# Tuning an antibody Fv against an Rrf2 family regulator

The surface this antibody covers is a stretch of loops flanked by helices, mixing charged side chains, exposed backbone and small nonpolar patches. It belongs to an Rrf2 family transcriptional regulator from Bacteroidota. Every structure and binding outcome here is computed, and none is measured.

Target sequence: MKFNTKTRYGIRVMIEVALNGGPEGIYQKDIAENLDLSVKYLDQIIASLKAAGLIANVRGRKSGYVLGRDPSQITIYDIHRAFEPGIYVVDCLSKNYECEKASRCTARDFWDILNQKVVDHFKSITVEALVADVRKRNEEKA

Starting design: VH: QVQLVQSGAEVKKPGASVKVSCKASGYDFSISYIHWVRQAPGQGLEWIGKILVYADLTHFNQKFEDRATLTVDRSTSTVYMELSSLRSEDTAVYYCAKLGYPESDYWGQGTTVTVSS VL: DIQMTQSPSSLSASVGDRVTITCRTSGNIKYNLAWYQQKPGKAPKLLIYNADFLADAVPSRFSGSGSGTDYTLTISSLQPEDFATYYCQHYLSLSSTFGGGTKVEIK

Numbering runs sequentially along each chain, and antibody residues are marked VH or VL. Each round is compared with the parent sequence, the best design up to that point.

## The central loop and its flanking helices

Is VH Ile31Asp + VL Asn32Glu predicted to be good or bad for binding? Very bad, so the parent sequence stays. VH Ile31 rests on target Pro71, while VL Asn32 hydrogen-bonds to target Arg69 and the backbone of Ala52. The variant cannot be placed reliably, so its contacts are unknown. Glutamate cannot donate a hydrogen bond as asparagine does, which may matter, but either substitution could be responsible.

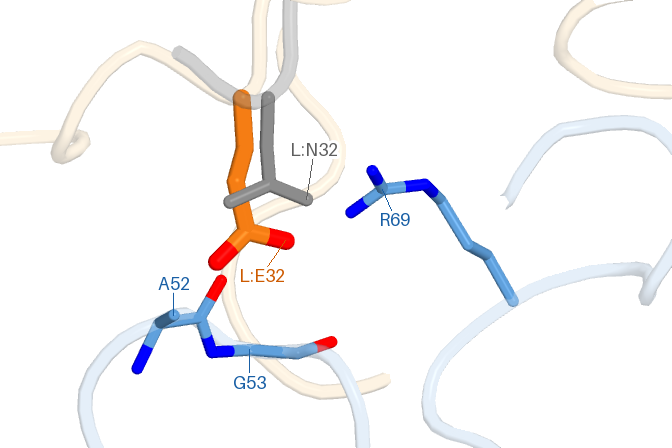
VL Asn32Glu is laid onto the earlier pose near target Ala52, Gly53 and Arg69, with the old side chain gray, the new one orange and target residues blue. Each close-up shows one of several predicted models, with close polar atoms joined by dashes; only those that persist from model to model count as bonds in the text.

Would VH Leu99Asn + VL Phe53Thr make predicted binding worse or better? Better, and both carry forward. VH Leu99 only grazes the target, whereas asparagine hydrogen-bonds to target Gln73 and, through its backbone, to Ser72. VL Thr53 gives up the ring's contacts with target Thr75 and Tyr77 but still touches Lys123, to which VL Asp52 gains a backbone hydrogen bond. The added polar contacts may outweigh the lost packing, though neither substitution is tested alone.

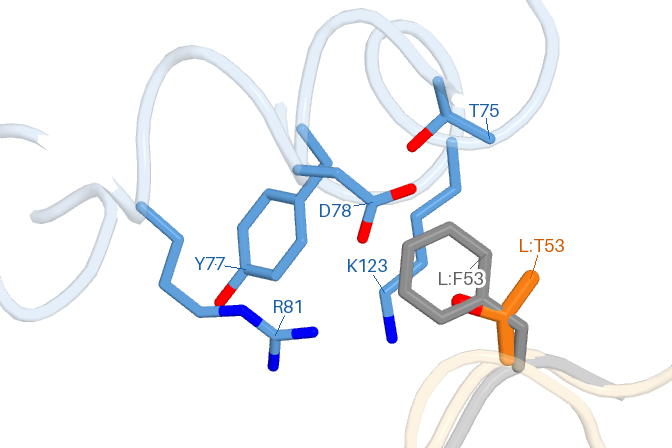
VL Phe53Thr is shown with target Thr75, Tyr77 and Lys123.

Should VH Tyr33Arg + VH Lys98Phe + VL Asn50Ala bind less or more avidly than the parent sequence? Far less avidly, the prediction says, and all three are dropped. In the parent sequence, VH Tyr33 lies along target Leu67 to Pro71, VH Lys98 forms a salt bridge with Asp70, and VL Asn50 hydrogen-bonds to Arg69, Gln73, Asp78 and Arg81. No dependable pose emerges for the variant. Changing three well-connected residues plausibly dismantles the core, but their shares cannot be separated.

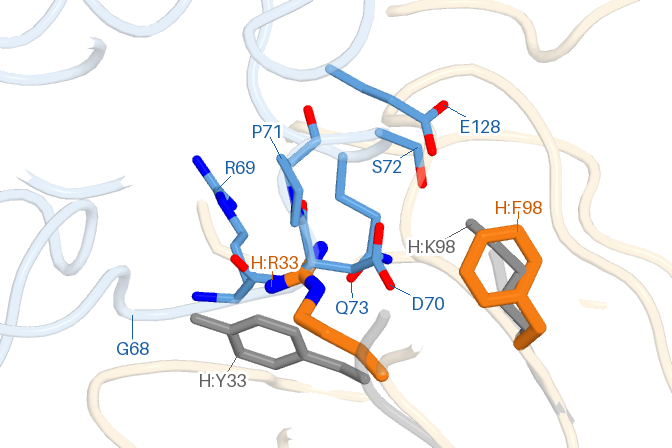
VH Tyr33Arg + VH Lys98Phe is laid onto the earlier pose near target Arg69, Asp70 and Pro71.

## The loops facing CDR-H2

If only gains in predicted binding are worth paying for, does VH Leu57Trp qualify? It does, and it joins the parent sequence. Leucine touches only target Val58, while tryptophan also reaches Arg59 and Val66. Its broad ring probably covers more of this partly nonpolar patch, enough to offset VL Leu94 losing touch with target Ala56 and Gly68.

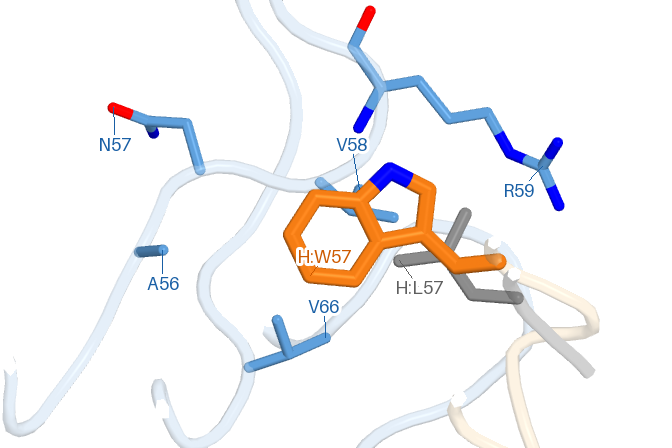
VH Leu57Trp is shown with target Val58, Arg59 and Val66.

In deciding what to keep, should we expect VH Trp57Phe + VL Lys30Gln to bind worse than the parent sequence? Yes, it is predicted to be worse and is set aside. Phenylalanine retains target Val58 but loses Arg59 and Val66, while VL Gln30 touches target Ala52 just as lysine does. The smaller ring is the likelier cause, since it reverses the previous round's extra coverage.

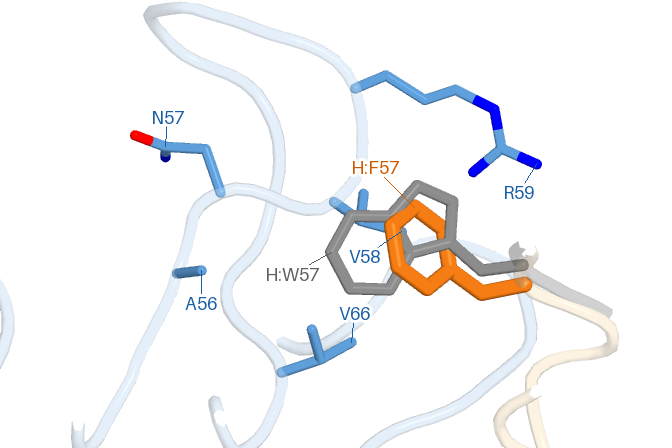
VH Trp57Phe is shown with target Val58, Arg59 and Val66.

With VH Tyr54Leu + VL Tyr91Trp, does the modelled binder become less sticky? Yes, less sticky, so neither is kept. VH Tyr54 covers target Gly21 and Gly22, and leucine reaches only Gly22. Either ring at VL 91 lies against target Arg69. These small differences do not reveal which substitution costs more.

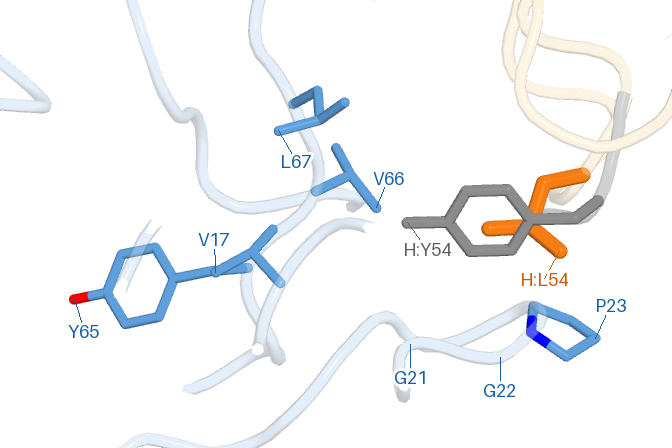
VH Tyr54Leu is shown with target Gly21, Gly22 and Pro23.

Is VH Tyr54Phe + VH Pro102Arg good or bad for computed binding? Good, and the pair enters the parent sequence. Without its hydroxyl, the ring shifts from target Gly21 and Gly22 to Gly22 and Pro23. Neither residue at VH 102 holds a steady contact at this stage, so the contacts leave the gain largely unexplained.

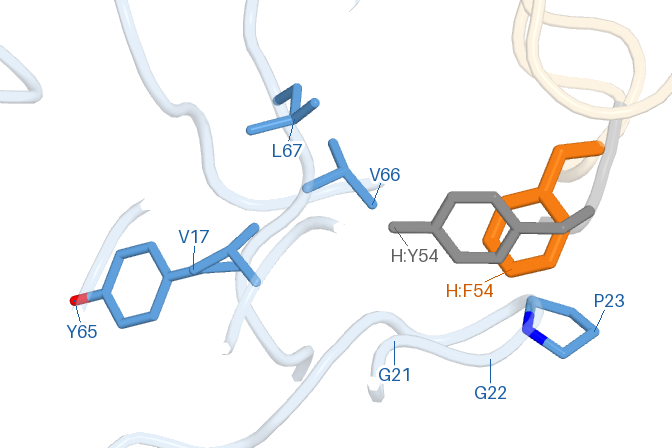
VH Tyr54Phe is shown with target Gly21, Gly22 and Pro23.

Would VH Phe54Tyr + VH Glu103Ser worsen or improve predicted binding? Neither, and the parent sequence stands. Tyrosine trades target Pro23 for Gly21 and Val66, keeping Gly22. VH Ser103 brushes target Ser72, where glutamate has no lasting contact. Both rings seem acceptable, which hints that VH Arg102 contributes to the preceding gain.

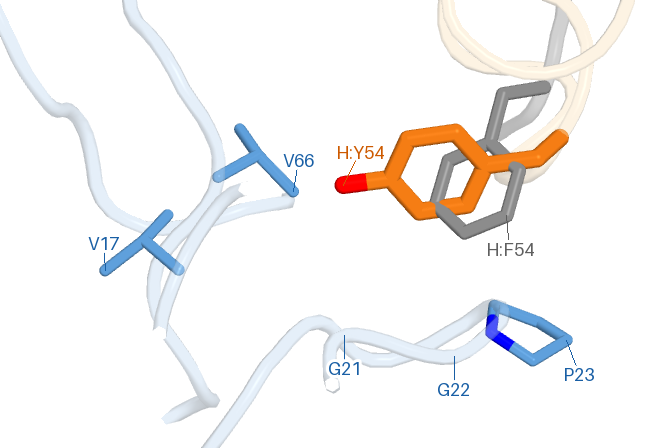
VH Phe54Tyr is shown with target Gly21, Gly22, Pro23 and Val66.

## The VL side and the rim

Is VL Tyr91Val + VL Leu92Lys expected to bind less or more avidly? Far less avidly, and it is discarded. VL Tyr91 lies against target Arg69, and VL Leu92 skims Ala51, Ala52 and Gly53. The variant has no trustworthy pose. Removing a ring from beside the arginine, or adding a positive charge nearby, could each be costly.

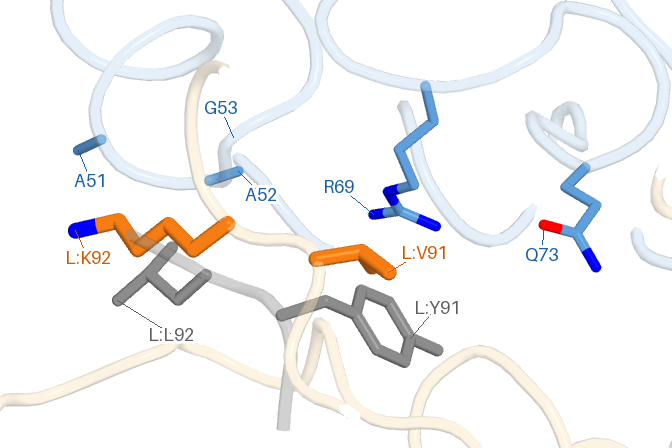
VL Tyr91Val + VL Leu92Lys is shown with target Ala51, Ala52, Gly53 and Arg69.

On a budget reserved for improvements, does VL Asp52Glu qualify? No, predicted binding falls steeply and aspartate stays. Glutamate preserves both salt bridges, to target Arg81 and Lys123, but the backbone hydrogen bond to Lys123 disappears. The extra methylene may disturb the spacing, although the visible change is small for so large a drop.

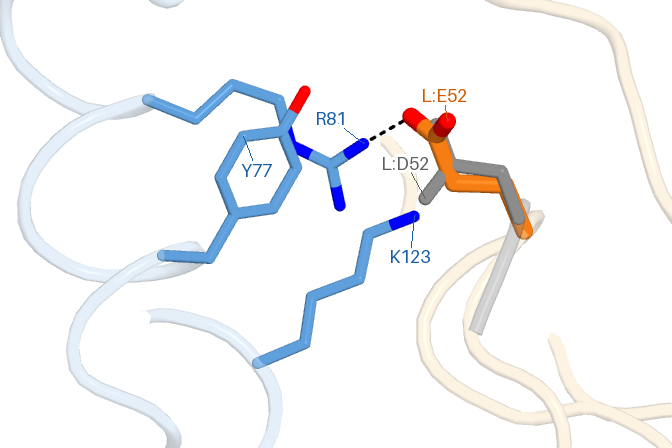
VL Asp52Glu is shown with target Tyr77, Arg81 and Lys123.

Should VH Phe54Ala + VL Leu92Ile be expected to bind worse than the parent sequence? No, about the same, and it is not adopted. Alanine loses the ring's packing on target Gly22 and Pro23, while VH Trp57 picks up target Ala56 and Arg59, perhaps compensating. VL Ile92 skims the same residues as leucine. A ring at VH 54 thus looks dispensable.

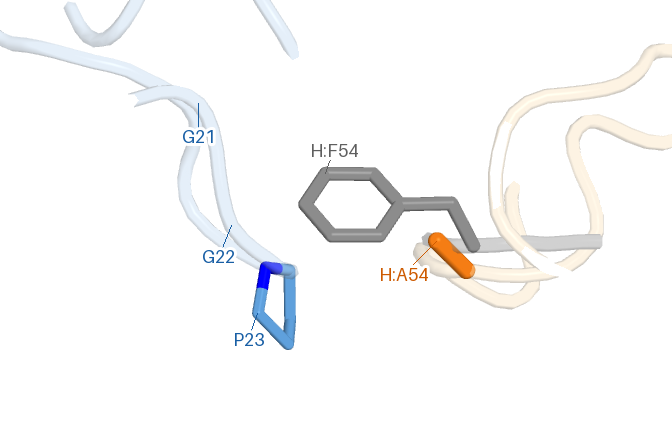
VH Phe54Ala is shown with target Gly21, Gly22 and Pro23.

Does VH Lys50Leu + VL Tyr49Phe make the modelled binder less sticky? No, stickier, and both are retained. VH Lys50 by now hardly reaches target Gly68, and leucine makes no steady contact. VL 49, a framework position, packs against target Gln73 with either ring. Nearby, VH Tyr33 gains packing on target Leu67 and Asp70 while losing Gly68. Shedding poorly paired polar groups may help, but the contacts offer no clear cause.

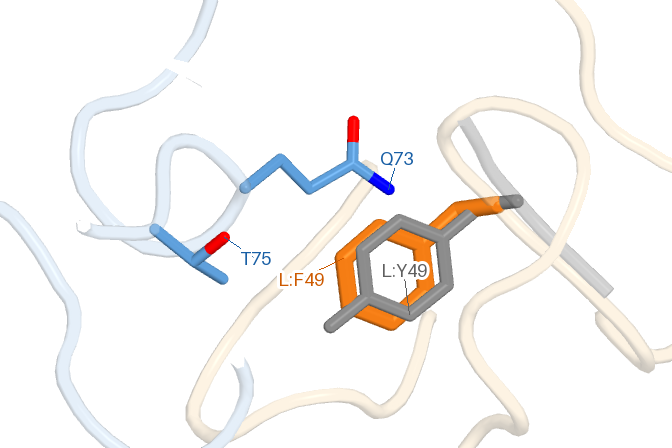
VL Tyr49Phe is shown with target Gln73 and Thr75.

## CDR-H3 and the surrounding loops

Is VH Asn99Ser + VL Asp52Ser good or bad in the prediction? Very bad, so the parent sequence is unchanged. VH Ser99 touches target Gln73 and makes a backbone hydrogen bond to Ser72, where asparagine now sits only loosely. VL Ser52 hydrogen-bonds to target Lys123 but forfeits both salt bridges, the likelier source of the loss. Taken with the glutamate result, this suggests that VL 52 needs both negative charge and short reach.

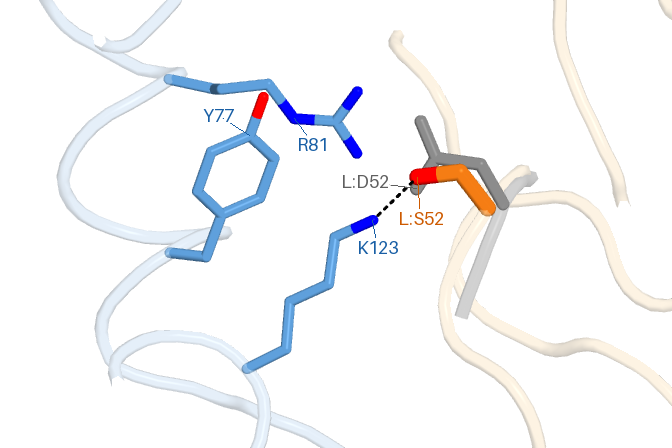
VL Asp52Ser is shown with target Tyr77, Arg81 and Lys123.

Would VH Ala55Glu + VH Tyr101Pro + VL Ala55Leu make predicted binding worse or better? Better, and all three are kept. VH Glu55 retains alanine's contact with target Pro23, adds Val66 and makes a backbone hydrogen bond to Arg59. VH Pro101 rests on target Ser72, whereas tyrosine touches Glu128, and the backbone hydrogen bond from VH Gly100 moves from target Ser72 to Gln73. Neither residue at VL 55 makes steady contact. A closer fit of the two VH loops is plausible, but no single substitution can be credited.

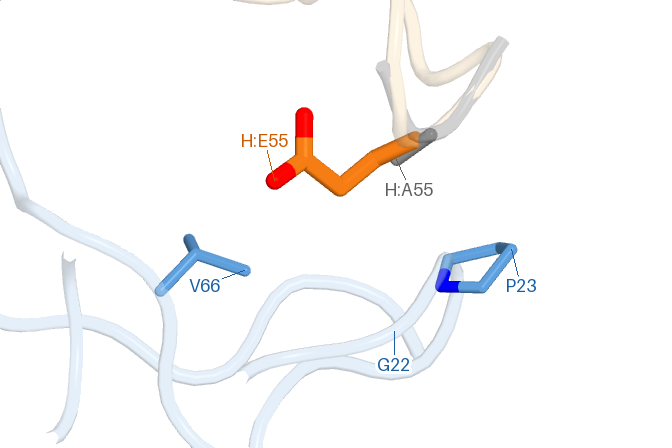
VH Ala55Glu is shown with target Gly22, Pro23 and Val66.

## The interface as a whole

This last variant is the best overall, with a confidently modelled interface and predicted binding far better than at the start. In its model, VH Arg102 also forms a salt bridge with target Asp120.

Final design: VH: QVQLVQSGAEVKKPGASVKVSCKASGYDFSISYIHWVRQAPGQGLEWIGLILVFEDWTHFNQKFEDRATLTVDRSTSTVYMELSSLRSEDTAVYYCAKNGPRESDYWGQGTTVTVSS VL: DIQMTQSPSSLSASVGDRVTITCRTSGNIKYNLAWYQQKPGKAPKLLIFNADTLLDAVPSRFSGSGSGTDYTLTISSLQPEDFATYYCQHYLSLSSTFGGGTKVEIK

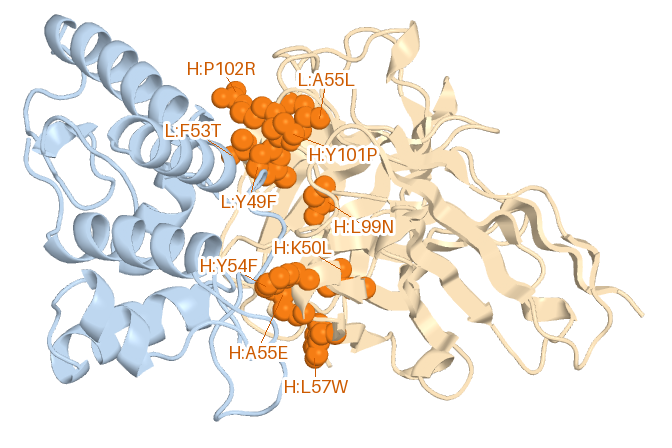
The final complex shows the target in pale blue, the binder in pale orange and the side chains that differ from the start as orange spheres.

What does this target want from a binder? The predictions favor keeping the network around target Leu67 to Gln73: aromatic VH Tyr33 and VL Tyr91 for packing, positive VH Lys98 for Asp70, and the small amides VL Asn32 and VL Asn50 for hydrogen bonds to Arg69. These are only ever changed in combination, so their individual importance is inferred.

The clearest preferences are a short acid at VL 52, between target Arg81 and Lys123, and a large tryptophan ring at VH 57, against target Val58. VH 54 and VL 92 appear more forgiving, and the combinations bringing in VH Asn99, Arg102 and Glu55 are also favored. The predictions argue against lengthening or neutralizing VL Asp52, shrinking VH Trp57, and replacing the residues that grip the central loop with very different chemistry.